A loop tryptophan, with its broad indole ring, is the most distinctive residue of this site on the target, a peptidoglycan recognition protein family domain-containing protein. The surrounding loops offer small nonpolar side chains and backbone groups available for hydrogen bonding.

Target sequence: MTVKIISRAAWGAKPWDNDPRSDGPAYVPLSSRTEFFVHYDGAHHITATGPAVPRAIEAQHLAQGWAGVGYHFVVDQAGNIYEGRGWTRTGAHCPGHNVSGLGVQIAVGGDQKPSEAALAACRALYDEACRRTGHTLAKRGHRDGIATQCPGDILYAWVRDGMPAKGYTPPTGGTSPSVARYRVTINGLEYGYGAEGAHVTRVGEALVAKGHGDAYKVGPGPKWTDADTEAYAAYQRSLGFTGDDADGVPGESSLRSLLGTLPGKTTTKPKPKPPAFPGRDKFGPGKRNTYVTRLGEALVAKGYRRFYKVGPGPSWSDADRNATRAFQRAQGWTGADADGYPGPETWRRLVA

Starting minibinder, 91 residues: MAIQIFLDPMRSRLTPEFIRELVRFVDEENRRGSRFRLYDSDGMAISSEAEFRRNRPYDEMVVIRDGEEVRSDRRPRRLFRFLRRLFRRFR

Folding the sequences together gives this model.
């Protein structure tokens, strides 16, 4: 039993709040999950499959003022499963049930009949949820949480019948799955979409030599494209990796197996350590120094850009104090511990 | 340990005034050594009522479920008493 979940990166999700510095919705323990809620798209028939499906939901939810896709997962009529909020974030799918309930939309609407593939995928996702949480999750439709037509009469009857389904088979045909486009650094060199250099060519040539060249139209080159990712995924599968471990982005083990040794940068310089806390005397009214800039840049990166009109700078301002206080409150601190002036623990959590 | 409170403004119970009072309570308790964190209905961290966003999943009717709140395996006694008093005040 292996559910294939297409990651937010793989289907092209935007950052939470359309802000790359947002931390996104809160994480909660898997032990808090006791329910599994099935949703649909409301009145509109859905003819699309593939990454366009979660992208459309994301656009709607961002326009409504949400941080992103409110469901934990989305399932399309081809049986593709897309990551929304995932296993460990709180949802935005059913009032009173966003912590306790995993919410999944099956991308149908109105009186559309869900496909056998979609039902099988949703049931497999339910079974995986029970395995991960260690609970037998209550099977629910959205209307069990609030007065609503969702998930429609067809899906609701299916939920009440215990979500019966034939065996799940991850989709392999039709629309090509999204390819992973994130990068990793292994021994000082980048691999993954957009990475560039002689080491990328070396990987591609090794993949062709091992019989995994089918994805290349023009042949391997020094810039990592979707072709390299597809070829690498085939290689990872040939090694026995599955699911997320065979997404086409190298790991150290598979890369060493492919090339014999890990290529690396010739430099021996250690990576810069995060700066130590420079002392409380560097922050506050009248202070001007690079640590104030570093603090503000870290706050923007953590999702507190809203406090800065033009961006962080070296002179301490009300923007720095207000952003620092908001960060401290998000850590659960109040009063003197959240006064807007960084101490060692604020610095450690923010800069490290 | 941190205690997460997820705010879900189901109809009239979680008014702006209620949220401001809860923020004040959380601030005071955290000054006393507790570690409360408030999150809005979207799961986003807040430190004031002004940061709160309301969850509106679709053009669907929303009905209040009587008395249900996010359950926790641990409930601080002071939080329970505060909520009982506050809910009586903002019925």
């Amino acid at each position: 039993m292996t559910v294939k979940i297409i990651s937010r990166a793989a289907w092209g999700a935007k950052p939470w709040d359309n802000d790359p510095r947002s931390d996104g919705p809160a994480y909660v323990p898997l032990s808090s999950r006791t329910e599994f809620f099935v949703h649909y798209d409301g009145a509109h028939h859905i003819t699309a499959t593939g990454p366009a499906v979660p992208r459309a939901i994301e656009a709607q939810h961002l326009a409504q003022g949400w941080a992103g896709v409110g469901y934990h997962f989305v399932v399309d009529q081809a049986g593709n499963i897309y990551e929304g909020r995932g296993w460990t974030r709180t949802g935005a799918h059913c009032p009173g049930h966003n912590v306790s309930g995993l919410g999944v939309q099956i991308a149908v609407g109105g009186d559309q009949k869900p496909s056998e593939a979609a039902l099988a995928a949703c049931r497999a996702l339910y079974d995986e949820a029970c395995r991960r949480t260690g609970h037998t999750l209550a099977k629910r439709g959205h209307r069990d949480g609030i007065a609503t037509q969702c998930p429609g009469d067809i899906l609701y009857a299916w939920v009440r019948d215990g979500m019966p389904a034939k065996g799940y088979t991850p989709p392999t045909g039709g629309t090509s799955p999204s390819v992973a486009r994130y990068r990793v650094t292994i021994n000082g060199l980048e691999y993954g979409y957009g990475a560039e250099g002689a080491h990328v060519t070396r990987v591609g040539e090794a993949l062709v030599a091992k019989g995994h060249g089918d994805a290349y139209k023009v042949g391997p080159g020094p810039k990592w494209t979707d072709a390299d990712t597809e070829a690498y995924a085939a290689y990872q599968r040939s090694l026995g990796f599955t699911g997320d471990d065979a997404d086409g982005v190298p790991g150290e083990s598979s890369l060493r197996s492919l090339l014999g040794t890990l290529p690396g940068k010739t430099t021996t310089k250690p990576k810069p350590k995060p700066p130590a806390f420079p002392g409380r005397d560097k922050f506050g009214p009248g202070k001007r120094n690079t640590y104030v800039t570093r603090l503000g840049e870290a706050l923007v990166a953590k999702g507190y850009r809203r406090f800065y009109k033009v961006g962080p700078g070296p002179s301490w301002s009300d923007a720095d104090r207000n952003a620092t206080r908001a960060f401290q409150r998000a850590q659960g601190w109040t009063g003197a511990d959240a006064d807007g002036y960084p101490g060692p623990e604020t610095w450690r959590r923010l800069v490290a | 340990m941190a205690i997460q409170i997820f705010l879900d403004p189901m109809r009239s119970r979680l008014t702006p005034e209620f949220i401001r009072e809860l923020v004040r309570f959380v601030d005071e308790e955290n000054r006393r050594g507790s570690r409360f964190r408030l999150y809005d209905s979207d799961g986003m961290a807040i430190s004031s009522e002004a940061e709160f966003r309301r969850n509106r999943p679709y053009d669907e009717m929303v009905v209040i479920r009587d008395g249900e709140e996010v359950r926790s395996d641990r409930r601080p006694r002071r939080l329970f008493r505060f909520l009982r008093r506050l809910f009586r005040r903002f019925r």

All structures and changes in binding here come from computation, not measurement. Each variant makes replacements in the working design, meaning the best binder so far.

## Variant 1: positions 6 and 53

In p.Phe6Asn/p.Arg53His, the strand residue Phe6 starts against target Ala26, Val28, Thr90 and Val99. Binder Arg53 forms a salt bridge with target Asp17 and a hydrogen bond to the Gly65 backbone.

The pair is predicted to weaken binding and is dropped. No reliable pose emerges. Polar asparagine probably suits this largely nonpolar patch poorly, though losing the arginine may also matter.

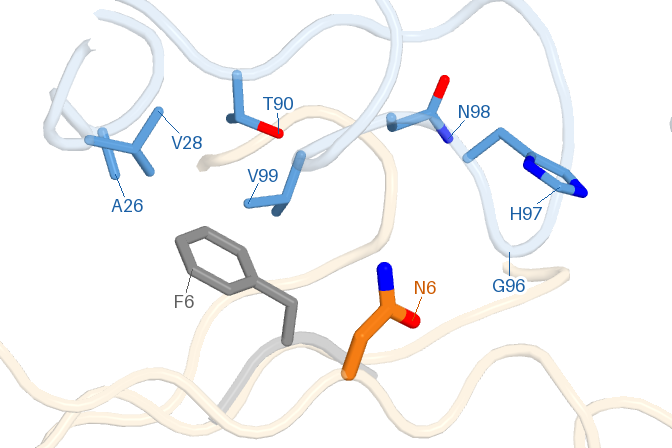
The replacement p.Phe6Asn on the earlier pose, with the old side chain gray, the new one orange, and target residues including Ala26, Val28, Thr90 and Val99 blue. Only one of the repeated predictions is pictured each time, with dashes for its possible hydrogen bonds; the text goes by what most predictions agree on, which may be fewer bonds.

## Variant 2: positions 60 and 70

Neither residue changed by p.Glu60Tyr/p.Val70Lys, one in the third strand and one in a loop, touches the target consistently.

These replacements are expected to hurt, so the starting design stays. The variant cannot be placed with confidence, and the original contacts offer no explanation.

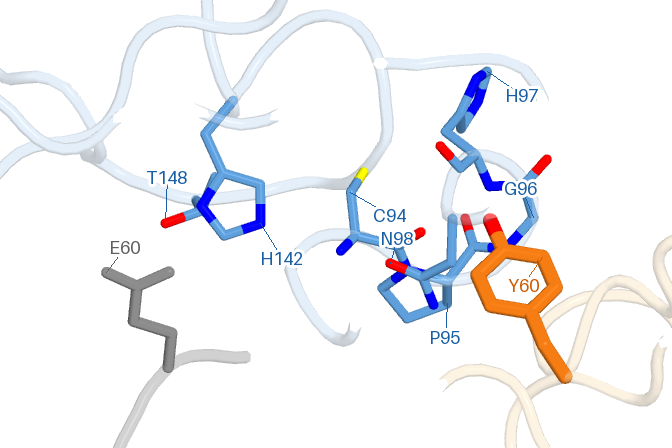
The replacement p.Glu60Tyr on the earlier pose, with target Cys94 through Asn98, His142 and Thr148.

## Variant 3: positions 9, 10 and 30

Next comes p.Pro9Val/p.Met10Pro/p.Asn30His. In a binder loop, Met10 rests on target Pro95, while neighboring Pro9 and the first helix's Asn30 lack stable target partners.

Together they are predicted to strengthen binding greatly, and all enter the working design. The binder adopts a different pose: Pro10 lies against target Pro95, Val9 grazes it, and His30 makes no lasting contact. Moving the proline may reshape the loop favorably, since proline restricts the backbone, but no replacement can be credited alone.

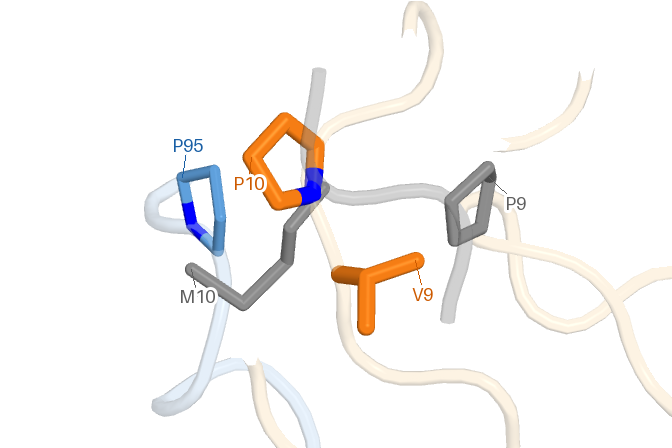
The replacements p.Pro9Val/p.Met10Pro with target Pro95, the old binder overlaid on the new pose.

## Variant 4: positions 8, 23 and 43

With p.Asp8Leu/p.Val23Gln/p.Gly43Tyr, two binder loops and the first helix change. Asp8 now hydrogen-bonds to the target backbone from Gly96 through Val99 and to the Asn98 side chain. Gly43 bonds backbone to backbone with target Ala26, and helical Val23 has no regular partner.

The combination is expected to hurt badly and is set aside, its pose uncertain. Leucine's side chain cannot accept hydrogen bonds, and tyrosine may not fit where glycine does. Either could explain the loss.

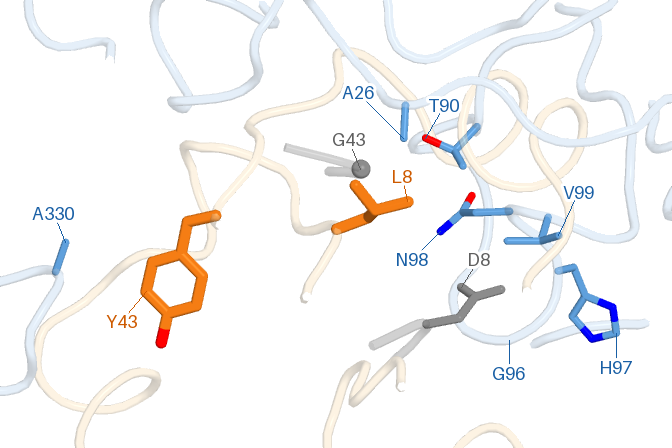
The replacements p.Asp8Leu/p.Gly43Tyr on the earlier pose, with target Ala26, Thr90 and Gly96 through Val99.

## Variant 5: positions 6 and 55

Before p.Phe6Ile/p.Asn55Asp, the binder's phenylalanine still covers target Ala26, Val28, Thr90 and Val99. Its loop residue Asn55 has no persistent contact in this pose.

This pair is expected to help and is carried forward. The pose shifts, with Ile6 against target Thr90 and Val99 and Asp55 unengaged. A compact hydrophobic side chain may let the binder settle better, although the added negative charge could contribute.

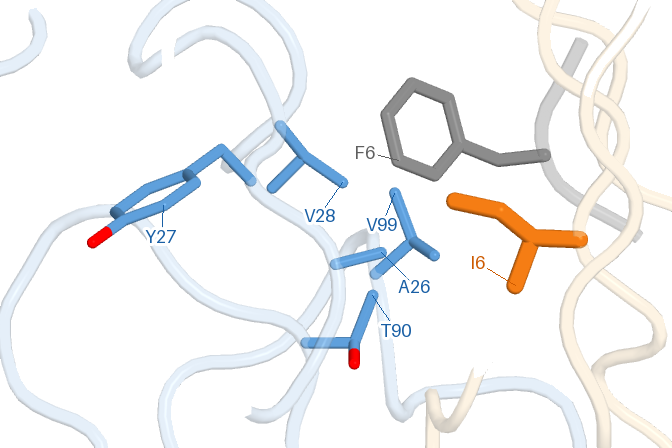
The replacement p.Phe6Ile with target Ala26, Tyr27, Val28, Thr90 and Val99.

## Variant 6: positions 43 and 54

The loop replacements p.Gly43Trp/p.Arg54Asn alter the backbone partner of target Ala26 and an arginine lying against target Asp23 and Tyr27. That arginine forms a salt bridge with Asp23 but also sits near the like-charged target Arg89.

They are predicted to weaken binding sharply and are not kept. With no dependable pose, crowding at position 43 and loss of the salt bridge both remain plausible causes.

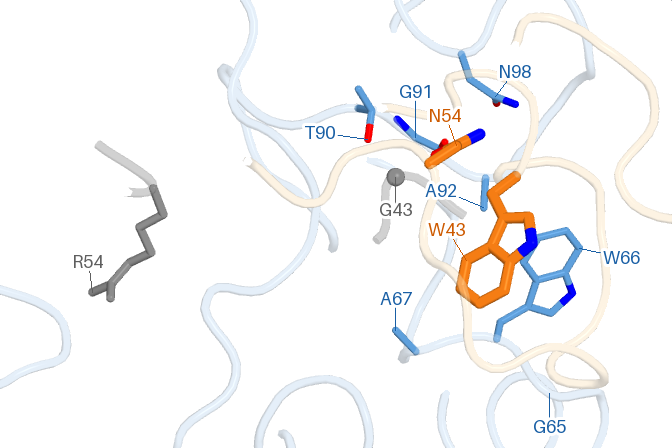
The replacements p.Gly43Trp/p.Arg54Asn on the earlier pose, with target Gly65 through Ala67 and Thr90 through Ala92.

## Variant 7: positions 4 and 20

In p.Gln4Arg/p.Arg20Glu, the first strand's glutamine begins hydrogen-bonded to the backbone of target Tyr27. The helical arginine has no consistent target contact.

The changes are expected to hurt substantially, leaving the working design as it is. Arg4 keeps the bond to target Tyr27, so the contacts do not explain the result. Both replacements alter charge, which might act over a longer range.

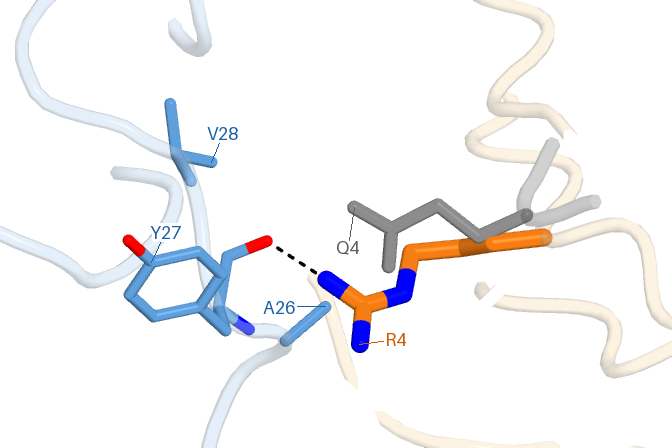
The replacement p.Gln4Arg with target Ala26, Tyr27 and Val28.

## Variant 8: positions 10 and 61

Two tryptophans arrive with p.Pro10Trp/p.Met61Trp. Beforehand, Pro10 meets target Pro95, and Met61 in the third strand meets target Val28 and Pro29.

This variant is predicted to weaken binding and is discarded. Trp10 reaches target Pro95 and Ile146, while Trp61 touches target Pro29, Ser32 and Val99 but leaves Val28. The large rings may fit less well despite their reach.

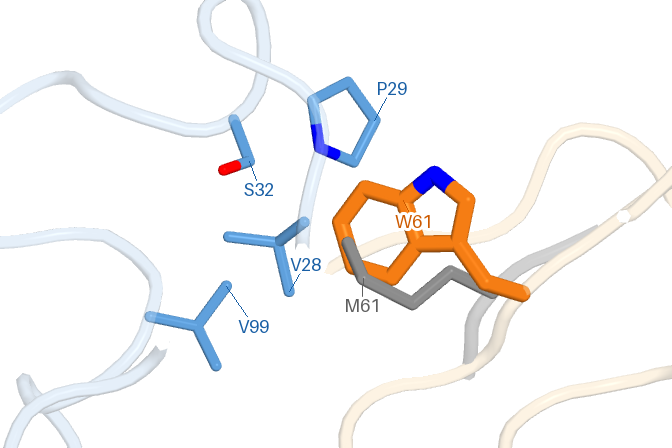
The replacement p.Met61Trp with target Val28, Pro29, Ser32 and Val99.

## Variant 9: positions 6 and 39

The strand replacements p.Ile6Lys/p.Tyr39Phe affect an isoleucine nestled against target Thr90 and Val99 and a tyrosine resting on target Ala26.

They are expected to hurt severely, and neither is retained. The pose is unresolved. A charge on this largely nonpolar patch is probably costly, echoing the asparagine in variant 1, but the missing tyrosine hydroxyl cannot be excluded.

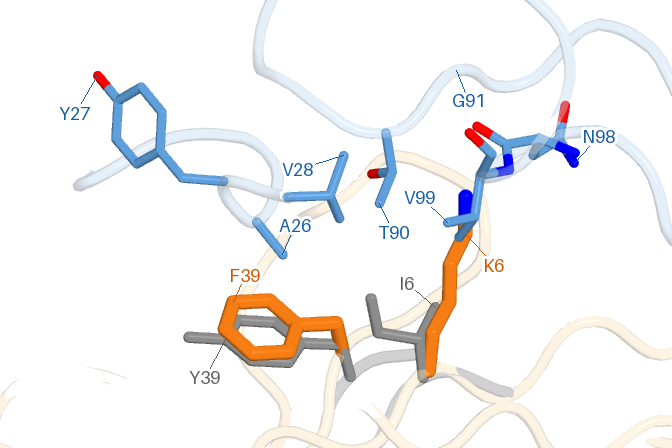
The replacements p.Ile6Lys/p.Tyr39Phe on the earlier pose, with target Ala26, Val28, Thr90 and Val99.

## Variant 10: positions 42 and 44

A single binder loop carries p.Asp42Asn/p.Met44Asp. Asp42 lies against target Trp66, hydrogen-bonds to the Ala67 backbone, and holds target Arg85 through a salt bridge and a bond from its own backbone. Met44 covers target Gly24, Pro25 and Ala67.

Predicted to weaken binding greatly, the pair is dropped. No trustworthy pose results. The likely trouble is that negative charge leaves an arginine partner and lands on a nonpolar surface.

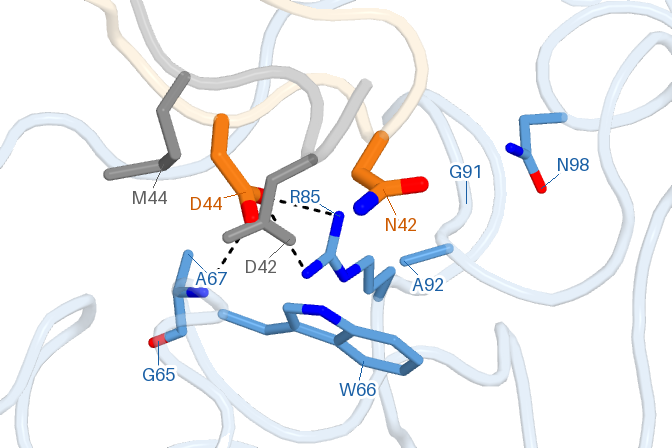
The replacements p.Asp42Asn/p.Met44Asp with target residues including Trp66, Ala67 and Arg85.

## Variant 11: positions 10, 11 and 16

In p.Pro10Leu/p.Arg11Val/p.Pro16Tyr, the outgoing loop and helix prolines touch target Pro95 and Val310, respectively. Arg11 lies along target Trp66 and hydrogen-bonds to the backbones of Gln64 and Gly65.

The set is expected to hurt considerably and is not adopted. Its placement is unclear. Valine cannot reproduce arginine's side-chain bonds, and removing the prolines may loosen the backbone.

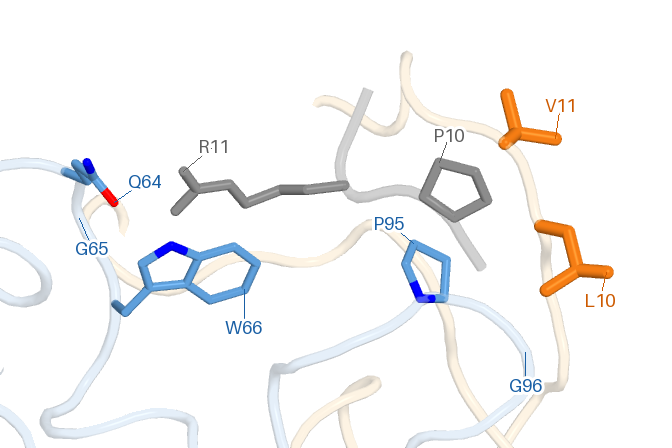
The replacements p.Pro10Leu/p.Arg11Val on the earlier pose, with target Gln64 through Trp66, Pro95 and Gly96.

## Variant 12: positions 41 and 42

Adjacent loop residues change in p.Ser41Gln/p.Asp42Asn. Ser41 only brushes target Trp66, Gly91, Ala92 and Asn98, while Asp42 engages target Trp66, Ala67 and Arg85.

The pair is predicted to weaken binding, so the working design stands. Gln41 rests on target Trp66. Asn42 preserves the backbone bonds but has a hydrogen bond to target Arg85 in place of the salt bridge. Binder Arg11 also loses its bond to target Gly65. The missing charge is a plausible cause, consistent with variant 10, though neither variant isolates it.

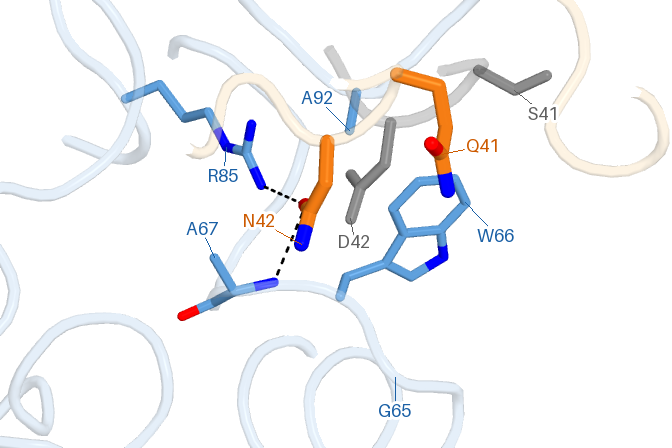
The replacements p.Ser41Gln/p.Asp42Asn with target Gly65, Trp66, Ala67, Arg85 and Ala92.

## Variant 13: positions 11 and 39

With p.Arg11Trp/p.Tyr39Leu, the binder changes its arginine beside target Gln64, Gly65 and Trp66, and its tyrosine on target Ala26.

This is expected to hurt greatly and is not kept. No convincing pose is found. As with valine in variant 11, losing arginine's hydrogen bonds may be responsible, though leucine could also fit poorly.

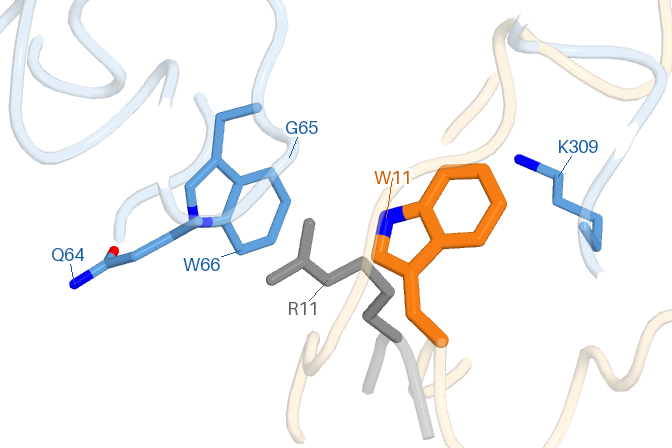
The replacement p.Arg11Trp on the earlier pose, with target Gln64, Gly65, Trp66 and Lys309.

## Variant 14: positions 8, 39 and 44

Before p.Asp8Glu/p.Tyr39Val/p.Met44Thr, Asp8 bonds to the target loop from Gly96 through Val99. Tyr39 and Met44 together cover target Gly24 through Ala26 and Ala67.

These replacements are predicted to weaken binding markedly and are dropped. The pose is uncertain. Glutamate keeps the charge but may be too long for the loop, while valine and threonine may leave gaps.

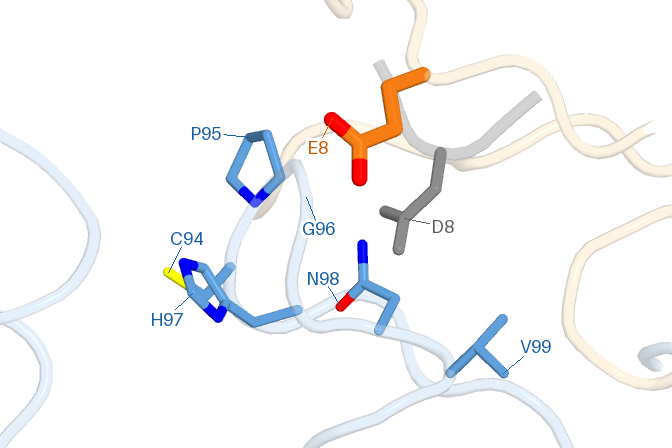
The replacement p.Asp8Glu on the earlier pose, with target Cys94 through Val99.

## What the predictions favor

The best design is variant 5, which carries p.Phe6Ile/p.Pro9Val/p.Met10Pro/p.Asn30His/p.Asn55Asp. Its interface is modelled with confidence, and it is predicted to bind far better than the start.

Final sequence: MAIQIILDVPRSRLTPEFIRELVRFVDEEHRRGSRFRLYDSDGMAISSEAEFRRDRPYDEMVVIRDGEEVRSDRRPRRLFRFLRRLFRRFR

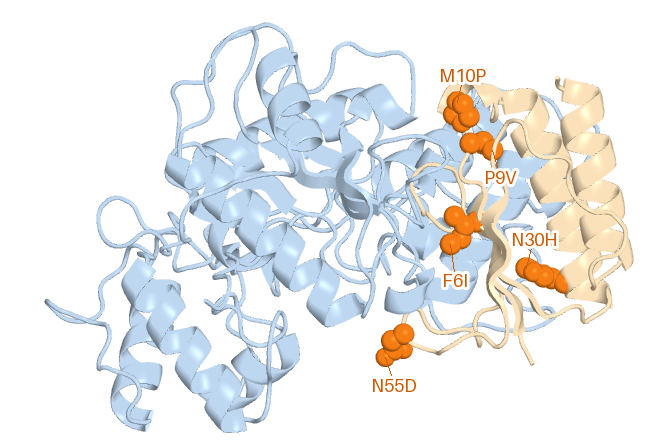
The whole final complex, with the target pale blue, the binder pale orange, and side chains that differ from the start as orange spheres.

The predictions favor precise polar contacts with the target's loops: a short acidic side chain at binder position 8 for the Gly96 to Val99 backbone, another at 42 for Arg85, and arginine at 11 beside Trp66. Binder Gln4 and Gly43 add bonds to the target backbone.

Around these, the favored packing uses isoleucine at 6 on target Thr90 and Val99, proline at 10 on Pro95, tyrosine at 39 on Ala26, and methionines at 44 and 61. Binder Arg24, Asp27 and Arg54 pair with target Asp318, Arg325 and Asp23, respectively, though no variant tests the first two.

Because the replacements come in groups, each preference is an inference. Taken together, the predictions argue against polar or charged residues at 6 and 44, bulky rings at 10, 43 and 61, and giving up either interface aspartate at 8 and 42 or the arginine at 11.